Ranked variants of a nanobody directed at RNA polymerase subunit Rpo5

The target is DNA-directed RNA polymerase subunit Rpo5: MKREILKHQLVPEHVILNESEAKRVLKELDAHPEQLPKIKTTDPVAKAIGAKRGDIVKIIRKSPTAEEFVTYRLVQD

The starting binder is a 115-residue nanobody: QLQLVESGGGLVQAGGSMRLSCAASRNIEGYYMGWHRQAPGKQRELVAKIFEGETYYADSVKGRFTISRDNTKNTVYLQMNSLKVEDTAVYYCAAYDTEGLKRYWGQGTQVTVSS

The site on Rpo5 combines helix and loop residues between Arg24 and Pro37 with strand residues including Lys38 and the stretch from Glu68 to Arg73. Numbering is sequential along each chain and follows no antibody scheme. All structures and binding effects here are computed, not measured. Each candidate is compared with the baseline, the best design so far. The starting binder has no reliable placement on Rpo5, so its contacts cannot be assigned.

1. Thr98→Gly removes a small polar side chain from the binder's CDR3 loop. The mutation is predicted to be tolerated, with no gain, and is not kept. Glycine allows more backbone freedom, but the binding mode remains unresolved.

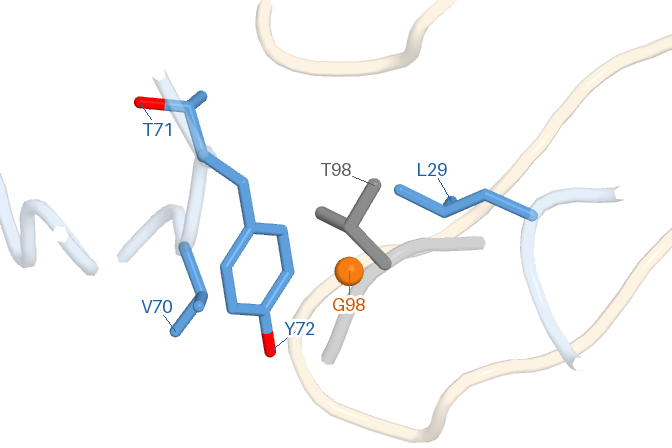
Thr98→Gly, with the old side chain in gray, the new residue in orange and target Leu29, Val70, Thr71 and Tyr72 in blue. Only one of the repeated predictions is pictured each time, with dashes for its possible hydrogen bonds; the text goes by what most predictions agree on, which may be fewer bonds.

2. Glu29→Arg reverses a charge in the binder's CDR1, at a position with no established partner. The candidate ranks about the same, giving no sign that this charge matters, and glutamate stays.

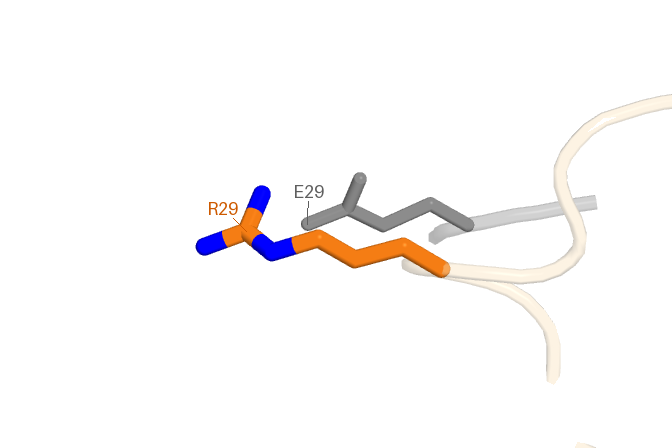
Glu29→Arg, with no target residue near enough to draw.

3. Tyr32→Ile exchanges a CDR1 aromatic ring for a branched aliphatic group. It ranks lower. The ring or its hydroxyl may be useful, although neither design offers trustworthy contacts to show how.

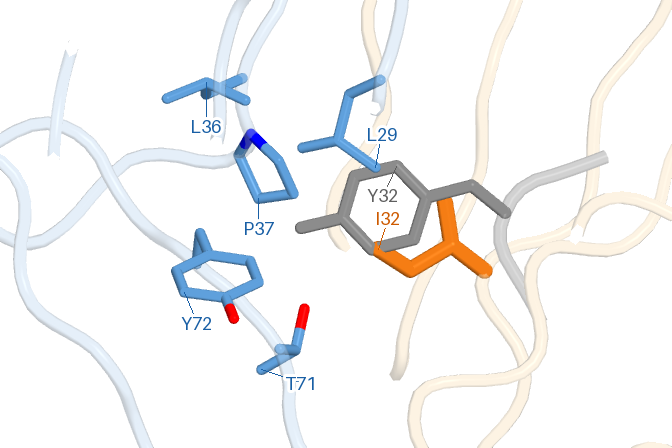
Tyr32→Ile beside target Leu29, Leu36, Pro37, Thr71 and Tyr72.

4. Leu101→Trp enlarges a hydrophobic side chain in CDR3. This is predicted to be damaging. The indole may be too bulky, but the complex is too uncertain to locate a clash.

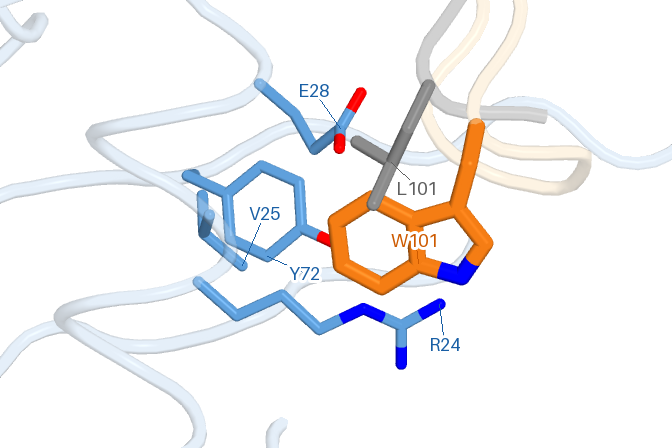
Leu101→Trp with target Arg24, Val25, Glu28 and Tyr72.

5. Tyr56→Ser, in CDR2, retains a hydroxyl while removing the ring. The modelled interaction gets weaker, and the placement is still undefined. A hydroxyl on a short side chain apparently cannot substitute for tyrosine.

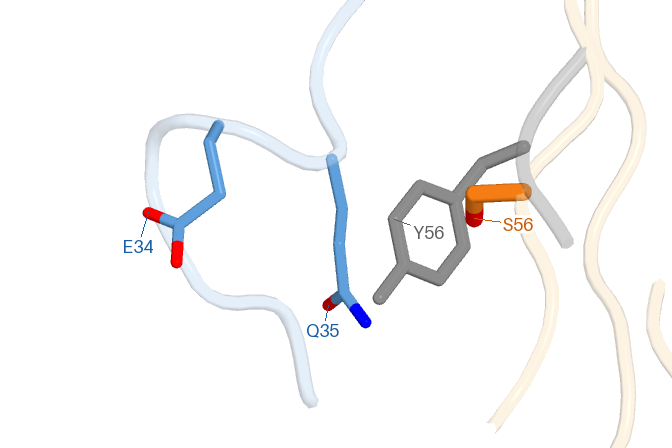
Tyr56→Ser near target Glu34 and Gln35.

6. Arg103→Lys replaces a guanidinium group in CDR3 with an amine. The ranking is essentially unchanged, perhaps because both are positively charged, and the baseline retains arginine.

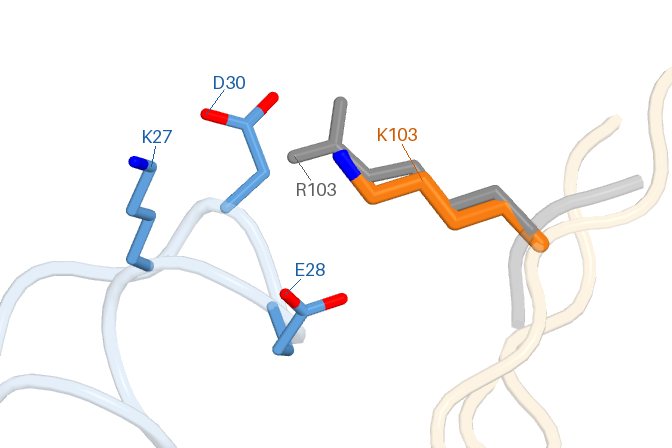
Arg103→Lys with target Lys27, Glu28 and Asp30.

7. Lys102→Tyr puts a neutral ring in place of a flexible, charged CDR3 side chain. The candidate ranks worse. With neither version reliably docked, there are no contacts to explain why.

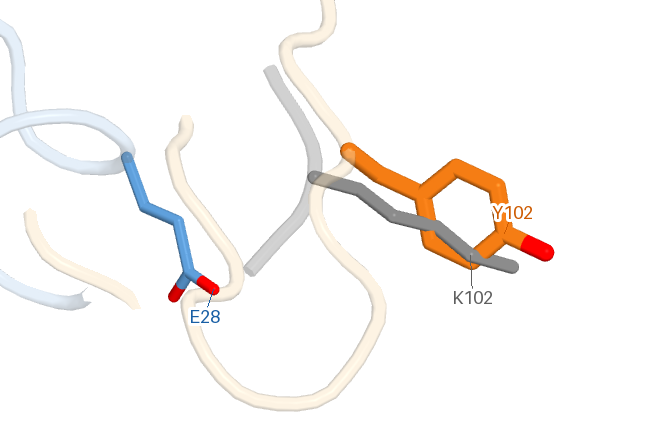
Lys102→Tyr beside target Glu28.

8. Leu101→Val shortens the CDR3 leucine and moves its branch next to the backbone. It ranks lower and has no settled placement. Since tryptophan also loses, hydrophobicity alone seems insufficient here.

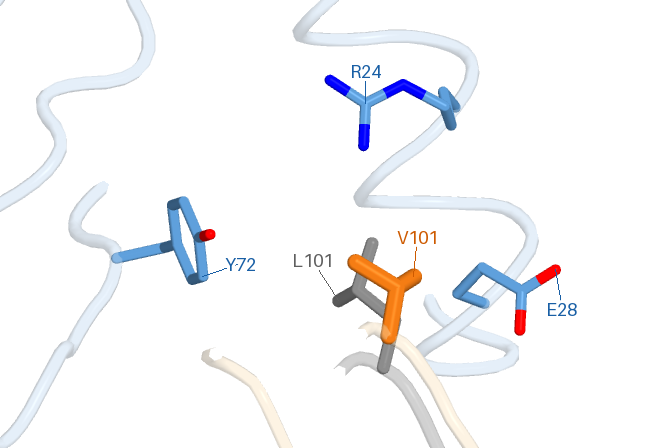
Leu101→Val with target Arg24, Glu28 and Tyr72.

9. Tyr96→Val replaces a large aromatic residue near the start of CDR3, whose contacts are unknown, with a compact hydrophobic one. The candidate ranks higher and becomes the baseline. The binder now takes a credible position, with Val96 resting against target Leu29. Valine plausibly fits a space too tight for tyrosine, letting the surrounding loops settle onto the target.

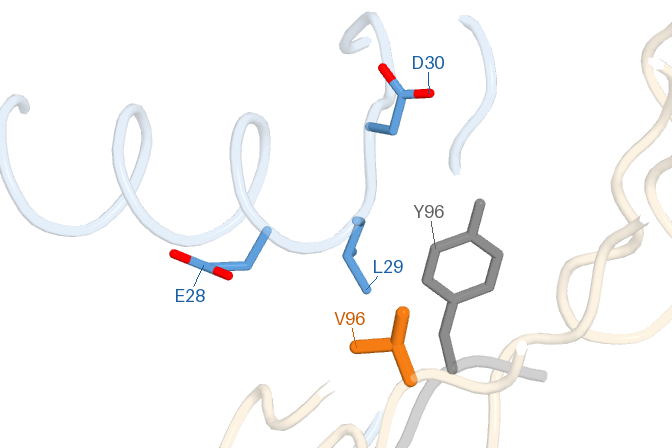
Tyr96→Val near target Glu28, Leu29 and Asp30.

10. Leu101→Ile alters a side chain that, in the new baseline, lies against target Arg24, Val25 and Glu28. The candidate ranks far worse and loses its defined binding mode. The two isomers are the same size, so this helical surface probably selects for leucine's shape, consistent with the losses for valine and tryptophan.

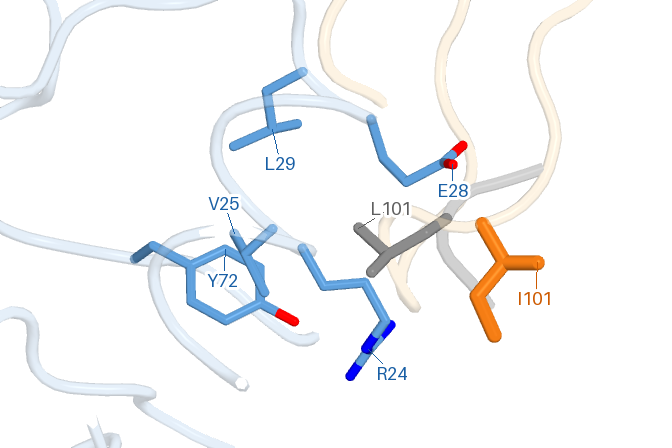
Leu101→Ile among target Arg24, Val25, Glu28, Leu29 and Tyr72.

11. Gly30→Tyr adds a ring at a CDR1 position that only grazes target Phe69. It is predicted to be tolerated, ranking level with the baseline, and is not carried forward. The tyrosine does pack against that phenylalanine, showing that an added contact need not improve a design.

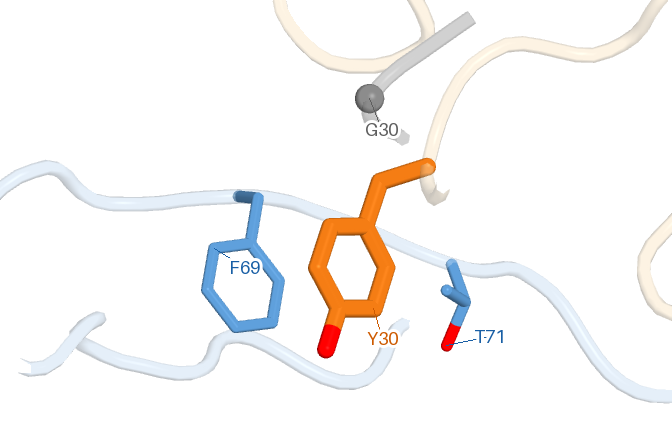
Gly30→Tyr with target Phe69 and Thr71.

12. Tyr56→Leu replaces the CDR2 ring that leans on target Gln35. The modelled interaction gets weaker, and the binder can no longer be placed with confidence. A flat ring with a polar tip may suit the glutamine better than a branched hydrocarbon does.

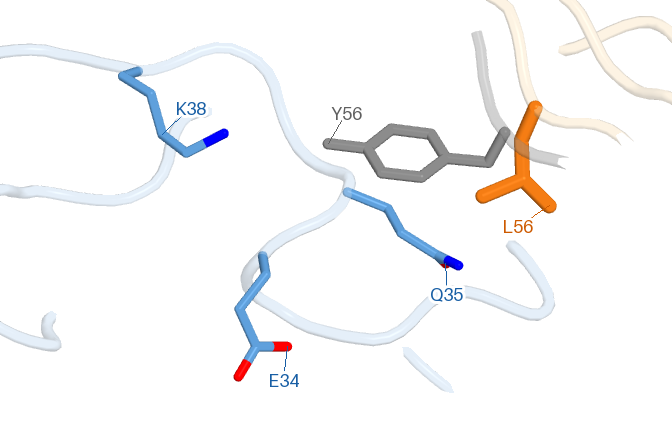
Tyr56→Leu near target Glu34, Gln35 and Lys38.

13. Tyr56→Ala cuts the same partner of target Gln35 down to a methyl group. The candidate ranks worse, again with an uncertain placement. Serine, leucine and alanine all fall short, which suggests a need for the ring or its reach.

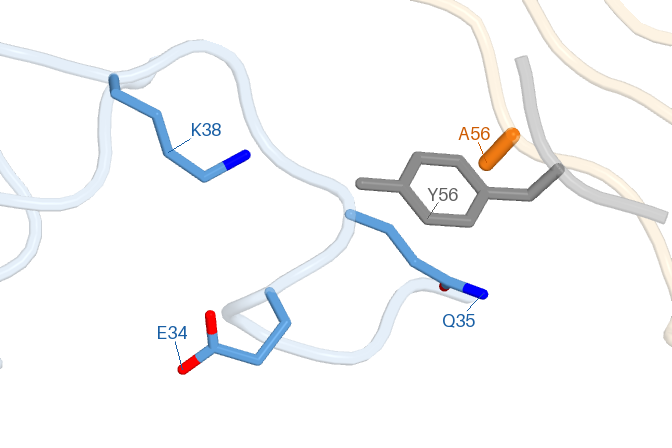
Tyr56→Ala with target Glu34, Gln35 and Lys38.

14. Thr98→Gly is now made in the Val96 background. Here the threonine packs against target Val70 and hydrogen-bonds to that residue's backbone, while its own backbone bonds to target Tyr72. The mutation is predicted to be advantageous and joins the baseline. Gly98 keeps only the backbone bond to target Tyr72, but binder Arg26 gains a salt bridge with target Glu67, and binder Tyr32 gains packing against target Tyr72. A more flexible CDR3 may let CDR1 seat better. The same mutation is neutral in candidate 1, so its benefit appears to depend on Val96.

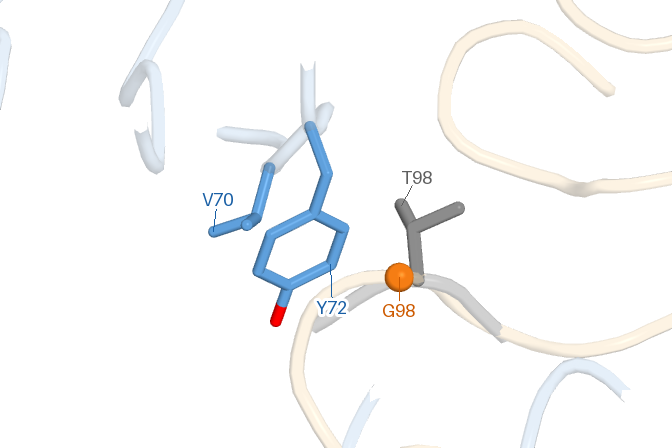
Thr98→Gly beside target Val70 and Tyr72.

15. Gly100→Ser adds a small polar side chain where CDR3 makes marginal contact with target Arg24. The candidate ranks better and is adopted as the baseline. Serine touches the arginine just as lightly, so the contacts do not account for the gain. Reduced loop flexibility is one possible cause.

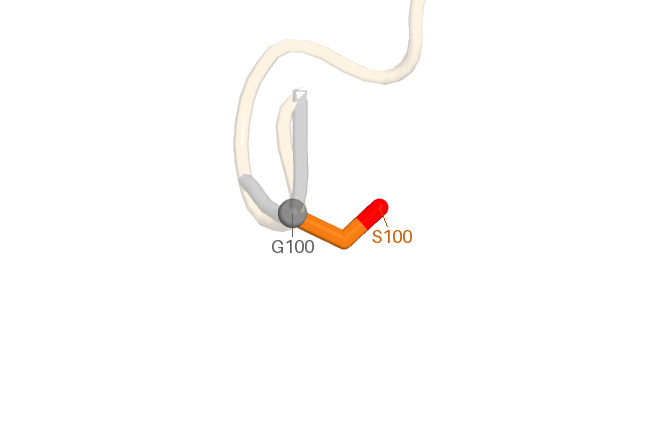
Gly100→Ser, with no target residue close enough to be shown.

16. Phe51→Tyr adds a hydroxyl to the CDR2 ring nestled among target Ala31, Gln35, Leu36 and Pro37. This is predicted to be damaging. The new ring keeps target Pro37 and reaches target Thr71 but leaves its other partners. The cost of burying a hydroxyl in a largely nonpolar patch probably displaces it.

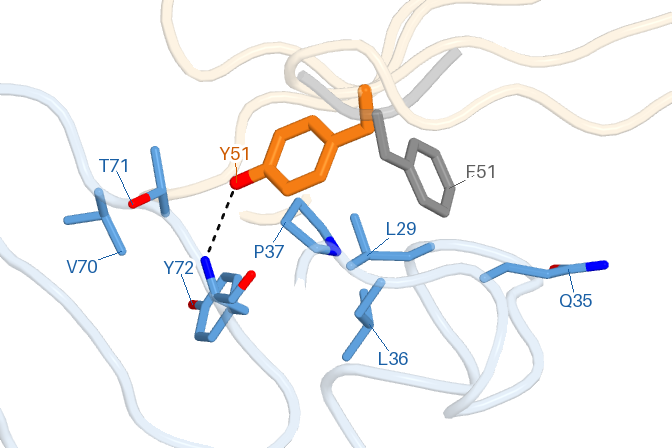
Phe51→Tyr among target Leu29, Gln35, Leu36, Pro37, Val70, Thr71 and Tyr72.

17. Tyr32→Trp enlarges the CDR1 residue that contacts target Leu29 and Tyr72 and hydrogen-bonds to the latter's backbone. The candidate ranks lower. Tryptophan lies against target Leu29, Leu36 and Pro37, giving up both interactions with target Tyr72. Binder Phe51 meanwhile trades target Ala31, Gln35 and Leu36 for Thr71. The indole seems to crowd this neighbour and, like isoleucine, it lacks tyrosine's hydroxyl.

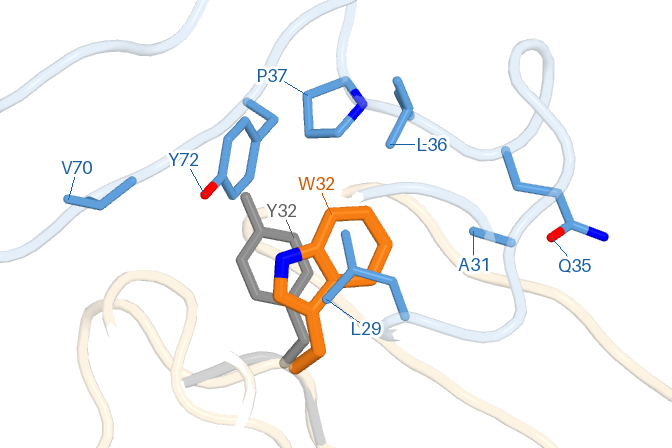
Tyr32→Trp with target Leu29, Ala31, Gln35, Leu36, Pro37, Val70 and Tyr72.

18. Glu54→Trp substitutes a bulky aromatic group for a CDR2 acid that rests on target Pro37. The modelled interaction gets much weaker. Tryptophan touches target Pro37 and Lys38, binder Tyr56 gains a hydrogen bond to target Gln35, and binder Leu101 reaches target Tyr72. However, binder Phe51 again loses target Ala31, Gln35 and Leu36. That loss probably outweighs the additions, although removing a negative charge near target Lys38 and Arg73 may contribute.

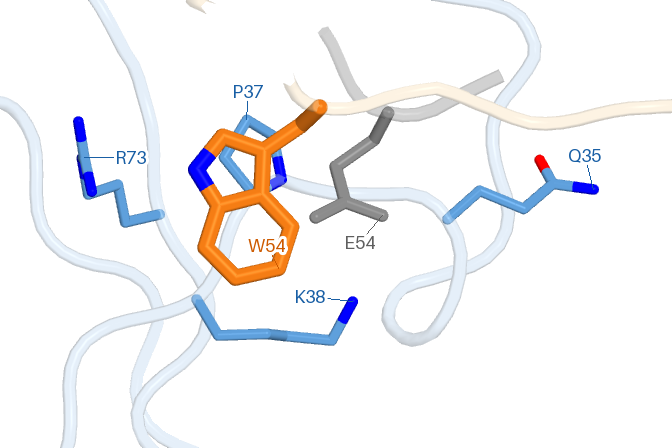
Glu54→Trp near target Gln35, Pro37, Lys38 and Arg73.

The best design is candidate 15, which carries Tyr96→Val, Thr98→Gly and Gly100→Ser: QLQLVESGGGLVQAGGSMRLSCAASRNIEGYYMGWHRQAPGKQRELVAKIFEGETYYADSVKGRFTISRDNTKNTVYLQMNSLKVEDTAVYYCAAVDGESLKRYWGQGTQVTVSS

It ranks far higher than the starting binder, and its interface is predicted with moderate confidence.

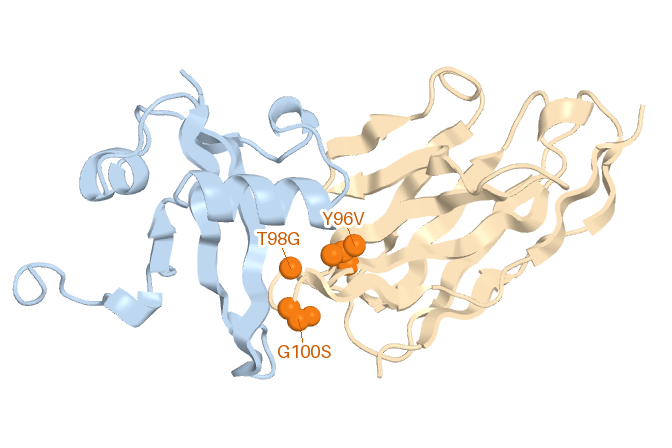
The whole final complex, with the target in pale blue, the binder in pale orange and the side chains that differ from the start as orange spheres.

Against Rpo5, the predictions favor closely fitted side chains over added bulk. In CDR3, they favor a compact valine at 96 against target Leu29, glycine at 98 with its backbone bonded to target Tyr72, serine at 100, and leucine at 101 on the target helix. Aromatic binder residues carry much of the remaining interface. Tyr32 bridges target Leu29 and Tyr72, Phe51 fills the patch around target Leu36 and Pro37, and Tyr56 packs against target Gln35 while hydrogen-bonding to the backbone of target Glu34 and Gln35.

Polar contacts complete the modelled interface. Binder Lys49 bonds to target Gln35 and the backbone of target Asp30, and binder Glu52 bonds to target Thr71 and forms a salt bridge with target Arg73, although neither binder position is varied here. Binder positions 29, 30 and 103 tolerate the substitutions tried. The predictions argue against reshaping Leu101, removing the ring from Tyr32 or Tyr56, and enlarging binder positions 32, 51 or 54 in ways that draw the ring at 51 out of its patch.